# Reshaping a nanobody against a Kyrpidia restriction enzyme domain

The target is a Type I restriction enzyme R protein N-terminal domain-containing protein from Kyrpidia: MKMFRPDFYVVRKRVEKSLNMLIRNDIYLFEIDVHERTIAHRLAVYLEKEFSSWNIDCEYNRNGYNPKLINLGSRGERRAYPDIIIHHRGTSSNLLAIEMKKLPTQVDPETDKDKLKQYIRHLDYKFGLFLLLSTSIPGCGISEIEWFDEHGRTLS

The starting binder is a nanobody: QVQLAESGGGLVQAGGSLRLSCAASGRDSKMLNQGWFRQAPGKERDFVAGIILAIDVEYYADSVKGRFTITRDNYKNTLYLQMDSLKPEDTAVYYCKGFVVNEKTRRYEDVWGQGTLVTVSS

A model of the two together, with the target as the first chain:
């Protein structure tokens, strides 16, 4: 049975509300430059409130009962999982994969976007979201936000 | 390159109000975040208020919540800070800051204005 997956407008509004909560409640974590994982955890908490009929998981390594495996070209990166996913565990119902990157970084953010695009295509995610974070004082927060459709094409 | 110019500072009595403006100019760059900072004599620059343009979210330092309001006019490319219920401890040089990306080079950088003095007398 195929589960209904909400359209982009609904998903974007719920995520934007969650990002608002993250900034308003947890800006201190950006100011002290914590690891992306810490920020991802807080965002996942807010996402659970907005996506109550979905599972929100961080660094999840399963597709149904099987390990999630993706081809990243030459093996230069071990992370095969997005920072956060929204899905129904044990099914193929996959809604959103979120990848986050902190500035300053020596790694080109396009590399992380490419990984996300491969992930959403390989595992049939309806949407992808890339978040570029600035955690340096002054100017902390979310610096860029880019959405992708299931084909890896940029949404507004 | 992006340039920021503040205005609206001055002398005001405690309990009074001021509105600061920050006009942005330049091209080939996208403004990602903007904010207001202040520096009192002998102190480091402190965060006051910011706006994340990608999601249109404002955030404030605890010391100014409920008294200060940050807004932006996208048509005029101008950031504002409405300061109400001013206290002597708000006396400082107020700086506008932008976080930008050059769309051709993909370089990220901070841009600062020159500052505008706000003096709050008791």
């Amino acid at each position: 049975m195929k589960m209904f997956r909400p359209d982009f407008y609904v998903v974007r509004k719920r995520v934007e509300k969650s990002l608002n909560m993250l900034i308003r409640n947890d800006i201190y974590l950006f100011e002290i430059d914590v690891h992306e994982r810490t920020i991802a955890h807080r965002l996942a908490v807010y996402l659970e409130k907005e996506f109550s009929s979905w599972n929100i998981d961080c660094e999840y390594n399963r597709n149904g009962y099987n390990p999630k495996l993706i081809n990243l070209g030459s093996r230069g990166e071990r992370r095969a999982y997005p920072d956060i996913i929204i899905h129904h565990r044990g099914t193929s119902s996959n809604l959103l994969a979120i990848e986050m990157k902190k500035l300053p970084t020596q790694v080109d953010p396009e590399t992380d976007k490419d990984k996300l695009k491969q992930y959403i295509r390989h595992l049939d995610y309806k949407f992808g979201l890339f978040l570029l974070l600035s955690t340096s004082i002054p100017g902390c927060g979310i610096s860029e936000i880019e959405w992708f459709d299931e084909h890896g094409r940029t949404l507004s | 390159q992006v340039q920021l110019a503040e205005s609206g500072g001055g002398l005001v009595q405690a309990g009074g109000s001021l509105r600061l403006s920050c006009a942005a100019s330049g091209r080939d760059s996208k403004m990602l975040n903007q904010g207001w900072f202040r520096q009192a004599p002998g102190k480091e620059r402190d965060f006051v208020a910011g706006i994340i343009l990608a999601i249109d979210v404002e955030y404030y330092a605890d010391s100014v919540k409920g008294r200060f309001t940050i807004t932006r006019d996208n048509y005029k490319n101008t950031l504002y800070l409405q300061m109400d219920s001013l206290k002597p401890e708000d006396t400082a040089v107020y700086y506008c800051k932008g976080f930008v990306v050059n769309e051709k080079t993909r370089r990220y950088e901070d841009v600062w204005g020159q500052g505008t003095l706000v003096t709050v007398s008791s």

The target site joins a helical face, including Leu19, Asn20 and Ile23, to strands carrying Leu103, Leu132, Ser134 and Gly141 to Ile145, and a loop from Ile137 to Cys140. The binder's CDR2 covers the helical face, while CDR1 and CDR3 meet the strands and loop.

Swaps are always in the binder, whose numbering is sequential and follows no antibody scheme. The structures and binding effects, however plausible, are computed rather than measured. Each trial starts from the incumbent, the best design so far.

## Trial 1

Binder Leu32 rests on target Ser143, Ile55 on target Leu19, and Val101 grazes target Glu144. Where does a variant with Leu32→Val, Ile55→Leu and Val101→Lys stand relative to the starting design?

It is predicted to be ahead and becomes the incumbent. Val32 keeps its contact, Leu55 also reaches target Ile145, and Lys101 forms a salt bridge with Glu144. Binder Arg106 switches from Glu144 to target Asp108. Pairing both acids may help, as may the extra packing.

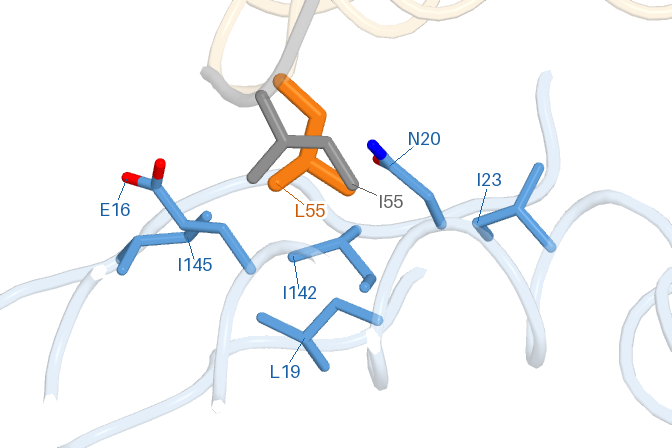
Ile55→Leu near target Leu19 and Ile145, with the old side chain gray, the new one orange and target residues blue. Dashes in these pictures mark polar contacts in a single prediction; the text goes by what most predictions agree on, which may be fewer bonds.

## Trial 2

Binder Val32 lies against target Ser143, and Asn33 skims target Ser134 and Gly139 to Ser143. Suppose Val32→Ser with Asn33→Leu is said to make a better binder. Do you agree?

Disagree; predicted binding is far worse. The variant has no reliable placement on the target, so contacts cannot explain the loss.

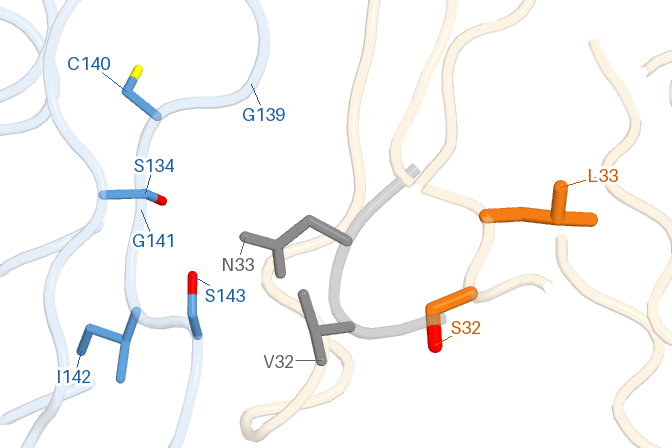
Asn33→Leu and Val32→Ser, overlaid on the incumbent's pose near target Ser134, Gly141 and Ser143.

## Trial 3

Binder Asn33 brushes the target's loop and strands, Ile52 contacts target Ile23, Gly141 and Ile142, and Val57 meets target Asn20, Ile23 and Arg24. How would binding shift with Asn33→Leu, Ile52→Val and Val57→Thr?

It is expected to weaken greatly, and again no dependable complex emerges. Asn33→Leu is shared with trial 2, but neither trial isolates it.

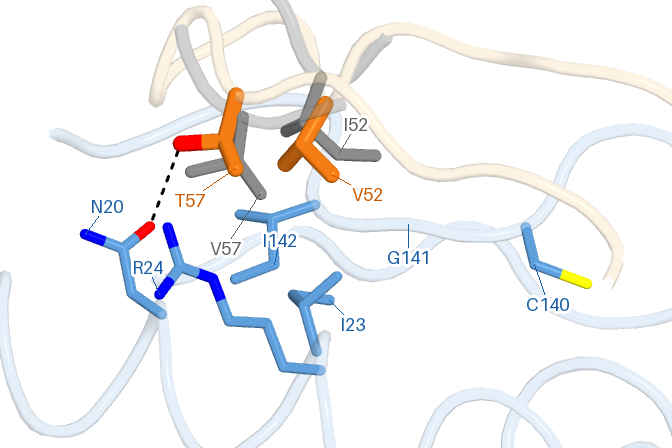
Ile52→Val and Val57→Thr near target Asn20, Ile23 and Ile142.

## Trial 4

Binder Val32 touches target Ser143, Ala54 touches target Ile145, and Val57 covers target Asn20, Ile23 and Arg24. Would a variant with Val32→Ser, Ala54→Val and Val57→Thr be preferred over the incumbent?

Yes, it is predicted to bind better, and all three swaps are kept. Ser32 hydrogen-bonds to Ser143 and Thr57 to Asn20, while Val54 spreads onto target Ile142 and Ser143. Binder Asn33 also gains a hydrogen bond to target Ser134. Small hydroxyl side chains plausibly suit these polar partners, and valine may fill space that alanine leaves open.

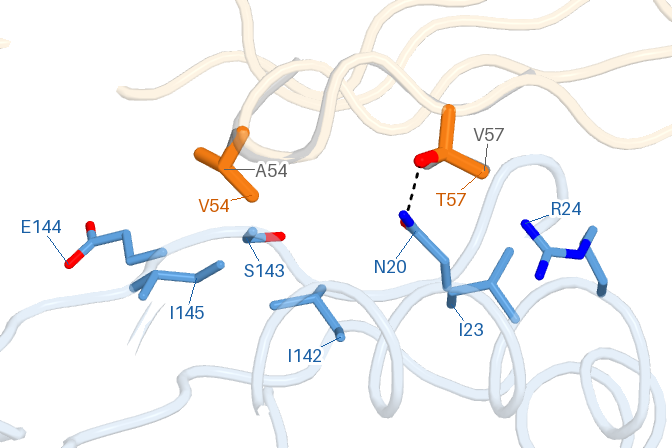
Val57→Thr and Ala54→Val near target Asn20, Ile142 and Ile145.

## Trial 5

Binder Ile52 sits against target Ile23, Gly141 and Ile142, while Glu58 has no lasting contact. How do Ile52→Val and Glu58→Ser alter recognition?

Modelled recognition improves, making this the incumbent. Val52 keeps both isoleucine contacts, Ser58 just reaches target Arg24, and binder Asn33 hydrogen-bonds to the backbone of target Gly139. The smaller valine may let the binder settle more comfortably, though its share of the gain is unknown.

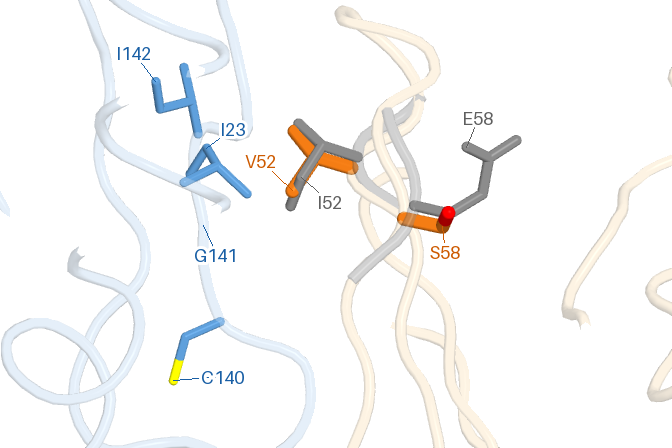
Ile52→Val and Glu58→Ser with target Ile23, Gly141 and Ile142.

## Trial 6

Neither Asp56 nor Glu109 of the binder holds a target contact. Do Asp56→Asn and Glu109→Ser improve or worsen binding?

They improve predicted binding and are carried forward. Neither new residue engages the target, so contacts offer no explanation. Removing negative charge might ease the approach to the site's acidic residues.

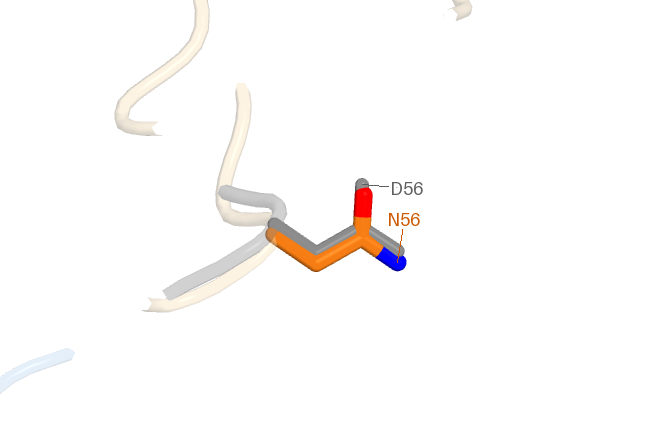
Asp56→Asn, with no target residue close enough to draw.

## Trial 7

Binder Ser32 hydrogen-bonds to target Ser143, while Asn56 and Asn102 lack regular partners. Where do Ser32→Ala, Asn56→Gly and Asn102→Asp leave the design relative to the incumbent?

It falls behind in predicted binding. Ala32 touches Ser143 without the hydrogen bond, binder Asn33 trades target Ser134 for Ser143, and packing by binder Tyr59 and Phe99 thins. The missing hydroxyl may contribute, as may glycine's flexibility or the added negative charge.

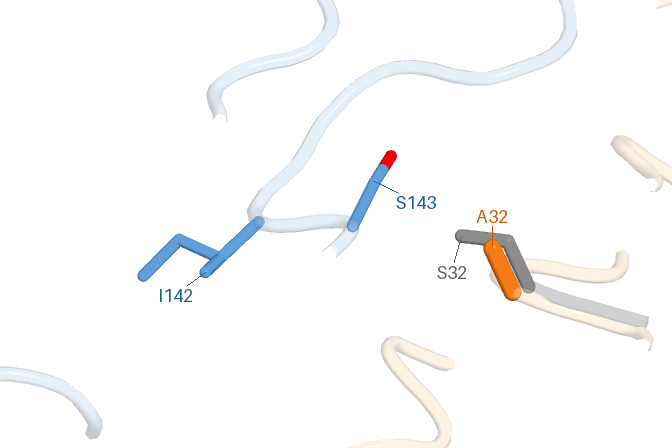
Ser32→Ala beside target Ile142 and Ser143.

## Trial 8

Binder Arg106 pairs with target Asp108. Binder Tyr108 lies across target Leu103, Leu132 and Ser143 and hydrogen-bonds to Glu144, while binder Asp110 grazes target Pro138. The claim is that Arg106→Gln, Tyr108→Ser and Asp110→Tyr make a better binder. Agree or disagree?

Disagree; computed binding is much worse. Gln106 and Ser108 disengage, and Tyr110 only brushes target Ser134 and Thr135. Losing both a salt bridge and the ring covering the leucines is the likely cost.

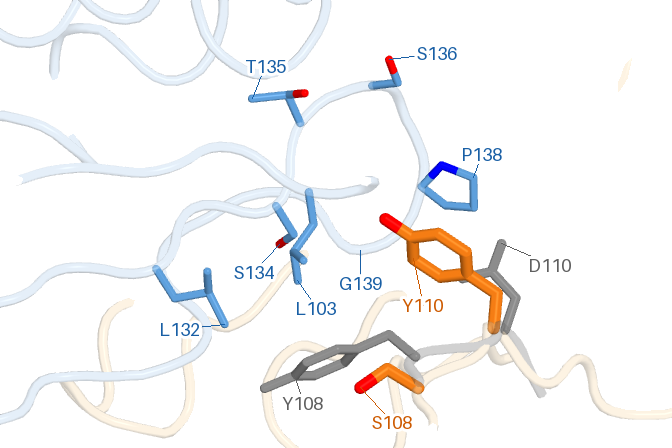
Tyr108→Ser and Asp110→Tyr near target Leu103, Leu132 and Ser134.

## Trial 9

Binder Asn33 hydrogen-bonds to target Ser134, Phe99 rests on target Leu103, Ser134 and Ile137, and Tyr108 spans target Leu103, Leu132, Ser143 and Glu144. How would binding shift with Asn33→Ser, Phe99→Met and Tyr108→Thr?

It is predicted to weaken sharply. No trustworthy pose is available to inspect, but removing both aromatic rings may strip away important hydrophobic packing.

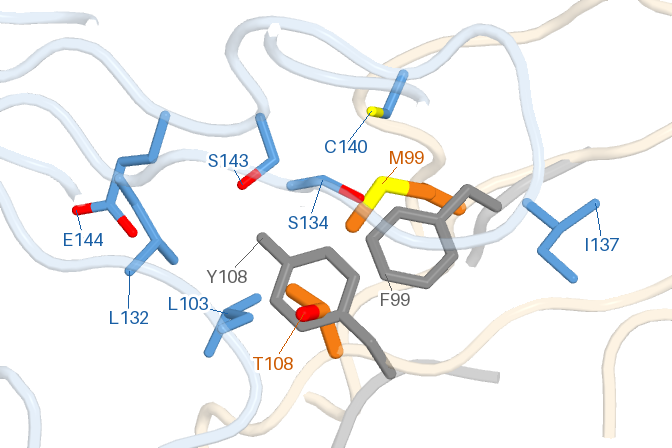
Phe99→Met and Tyr108→Thr with target Leu103, Leu132 and Ile137.

## Trial 10

Binder Val52 contacts target Ile23 and Ile142, while Phe99 and Tyr108 cover the patch around target Leu103. Would a variant with Val52→Gln, Phe99→Asn and Tyr108→Thr be preferred?

No, the incumbent is expected to bind far better. The variant's placement is uncertain, but these polar replacements are plausibly poor matches for the two hydrophobic patches.

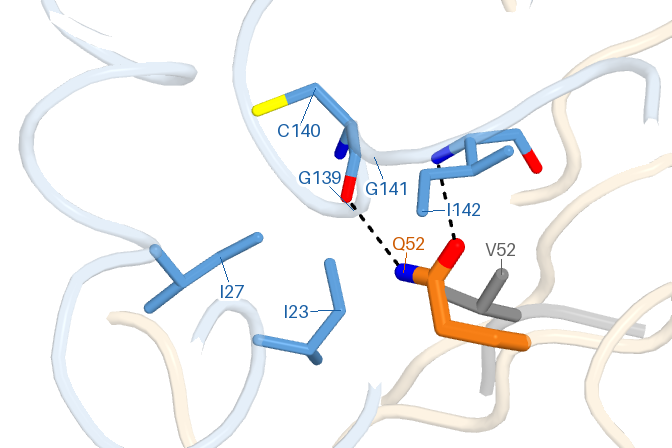
Val52→Gln near target Ile23 and Ile142.

## Trial 11

Target Glu144 takes a salt bridge from binder Lys101 and a hydrogen bond from binder Tyr108, whose ring covers the nearby leucines. How do Lys101→Tyr and Tyr108→Phe alter recognition?

Predicted recognition worsens greatly. Phe108 retains the ring's packing, but Tyr101 finds no stable partner, and both bonds to Glu144 disappear. This suggests that the carboxylate needs a positive charge or hydrogen-bond donor from the binder.

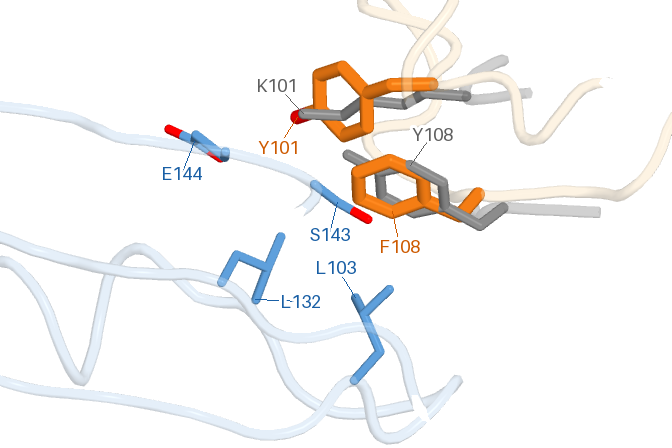
Tyr108→Phe and Lys101→Tyr near target Leu132 and Glu144.

## Trial 12

Binder Asn33 hydrogen-bonds to target Ser134, and binder Tyr108 to target Glu144. Do Asn33→Ser and Tyr108→Phe improve or worsen binding?

They worsen computed binding by a wide margin. Ser33 bonds to the backbone of target Gly139, Phe108 touches Glu144 without bonding to it, and binder Ser32 loses its hydrogen bond to target Ser143. With Lys101 still present, the result hints that the tyrosine hydroxyl matters, though Ser33 may share the blame.

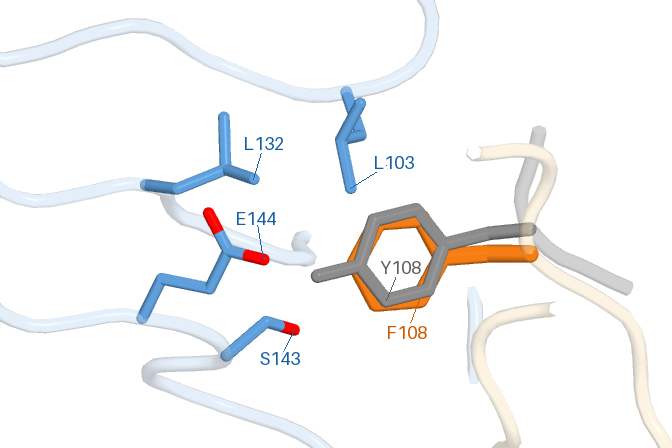
Tyr108→Phe against target Leu103, Leu132 and Glu144.

## Trial 13

Binder Asn33 bonds to target Ser134, and Leu55 touches target Leu19 and Ile145. Binder Tyr59 lies on target Ile23 and Ile27 and hydrogen-bonds to the Cys140 backbone. Where does a variant with Asn33→Gln, Leu55→Ile and Tyr59→Val stand?

It is predicted to trail the incumbent. Gln33 forms new hydrogen bonds along the target's loop and strands, but Ile55 loses Ile145, and Val59 touches only target Gly139. The lost packing and tyrosine hydrogen bond probably outweigh what glutamine adds.

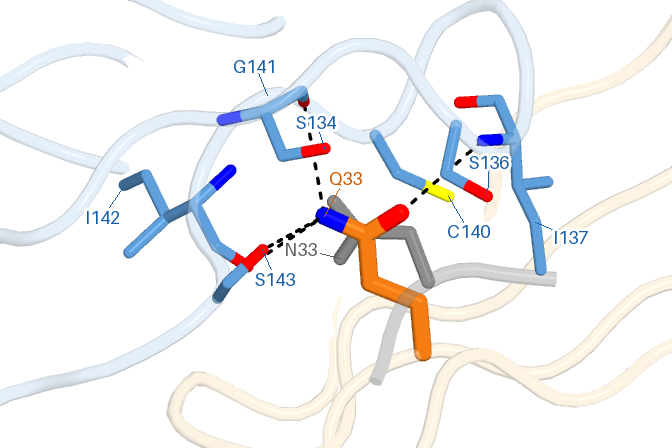
Asn33→Gln among target Ser134, Ile137, Ile142 and Ser143.

## Trial 14

Binder Asn33 hydrogen-bonds to target Ser134, while binder Gln34 and Glu103 make no persistent contact. Would you agree that Asn33→Leu, Gln34→Met and Glu103→Leu give a better binder?

Agree; it is modelled to bind better and becomes the incumbent. Leu33 nestles against target Cys140 and Gly141, while the other two new residues stay disengaged. Binder Phe47 now meets target Gly139, and Leu55 reaches target Glu16. Broader packing may repay the lost hydrogen bond. Since Leu33 also appears in the losses of trials 2 and 3, its value seems to depend on the surrounding sequence.

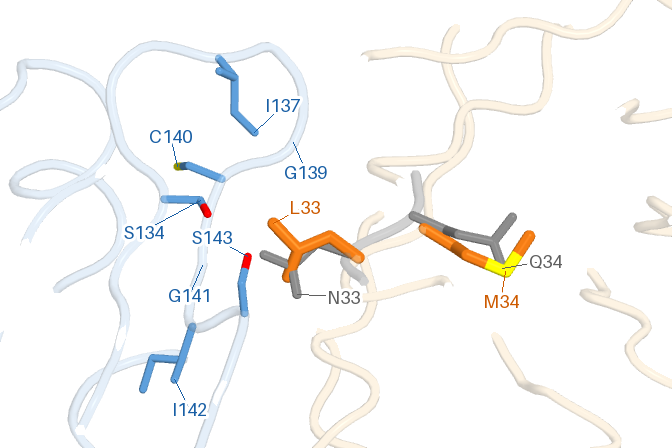
Asn33→Leu and Gln34→Met with target Ser134, Cys140 and Gly141.

## Trial 15

Binder Ser32 bonds to target Ser143, Phe99 covers target Leu103, Ser134 and Ile137, and Arg106 pairs with target Asp108. How would binding shift with Ser32→Ala, Phe99→Leu and Arg106→Gly?

It is expected to weaken. Ala32 keeps only packing, Leu99 merely skims target Ser134 and Ser143, and Gly106 cannot form the salt bridge. Each swap removes an interaction, so any could contribute.

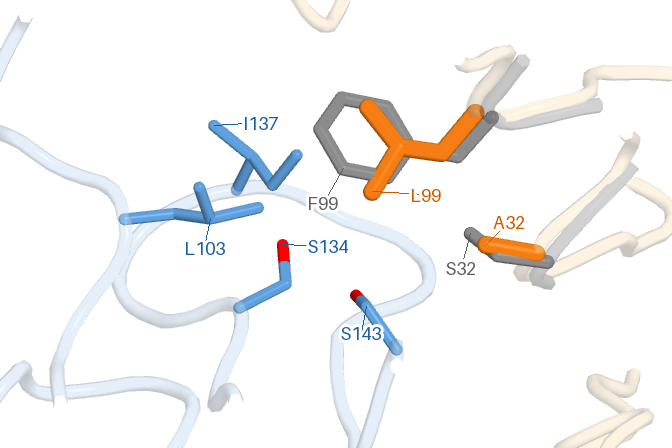
Phe99→Leu and Ser32→Ala near target Leu103, Ile137 and Ser143.

## Trial 16

Binder Phe99 and Tyr108 both rest on target Leu103, and the tyrosine also contacts target Leu132, Ser143 and Glu144. Would Phe99→Leu with Tyr108→Arg be preferred?

No, the incumbent's predicted binding is far better. Arg108 touches Leu132 and forms a salt bridge with Glu144, but neither new residue covers Leu103. An added charge pair apparently cannot replace the two rings.

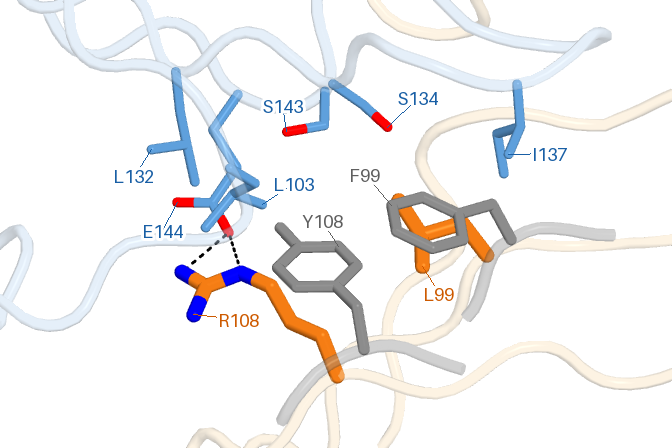
Tyr108→Arg and Phe99→Leu near target Leu103, Leu132 and Glu144.

## Trial 17

Binder Leu33 lies against target Cys140 and Gly141, Phe99 against target Leu103, Ser134 and Ile137, and Arg106 pairs with target Asp108. How do Leu33→Asn, Phe99→Leu and Arg106→Gly alter recognition?

Computed recognition becomes far worse. Asn33 hydrogen-bonds to target Ser134 and the backbone of Gly139 and Cys140, but Leu99 makes only glancing contact and the salt bridge is gone. The drop exceeds that of trial 15, which shares two swaps, suggesting that leucine suits position 33 better in this setting.

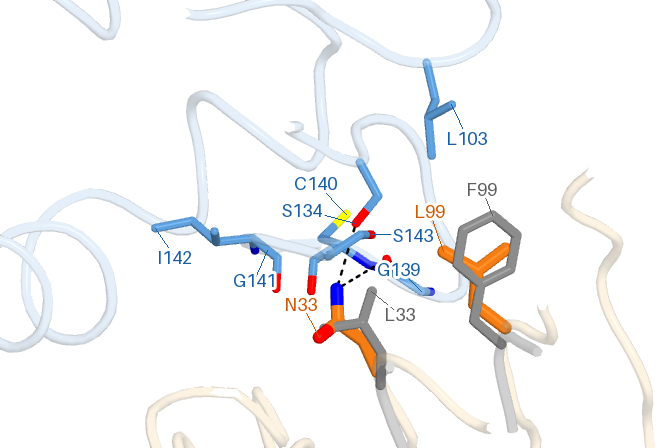
Leu33→Asn and Phe99→Leu near target Leu103, Ser134 and Cys140.

## The resulting design

The best design overall comes from trial 14 and also carries the swaps of trials 1, 4, 5 and 6, with serine superseding valine at position 32. It is predicted to bind far better than the start, with a confidently modelled interface.

Its sequence is: QVQLAESGGGLVQAGGSLRLSCAASGRDSKMSLMGWFRQAPGKERDFVAGIVLVLNTSYYADSVKGRFTITRDNYKNTLYLQMDSLKPEDTAVYYCKGFVKNLKTRRYSDVWGQGTLVTVSS

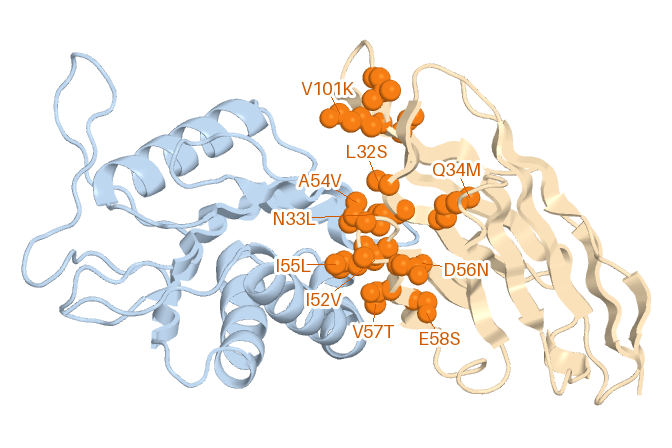
The final complex, with the target pale blue, the binder pale orange and side chains that differ from the start as orange spheres.

## What this target wants

Because swaps come in groups, preferences at single positions are inferences. In CDR3, the predictions favor aromatic Phe99 and Tyr108 over the patch formed by target Leu103, Leu132 and Ile137. They also favor partners for the target's acids: Lys101 and the Tyr108 hydroxyl for Glu144, and Arg106 for target Asp108.

In CDR2, they favor aliphatic Val52, Val54 and Leu55 against target Leu19, Ile23, Ile142 and Ile145, with Thr57 bonding to target Asn20 and Tyr59 linking the helix to the target's Cys140 backbone. In CDR1, they favor a small hydroxyl at position 32 for target Ser143 and, in the final setting, leucine at 33. Framework Phe37, Phe47 and Trp112 and CDR3 Lys97 meet target Pro138 and Gly139, but remain untested.

The predictions disfavor designs that remove the rings at binder positions 59, 99 or 108, strip target Glu144 of its polar partners, or give up broad hydrophobic packing for extra polar bonds.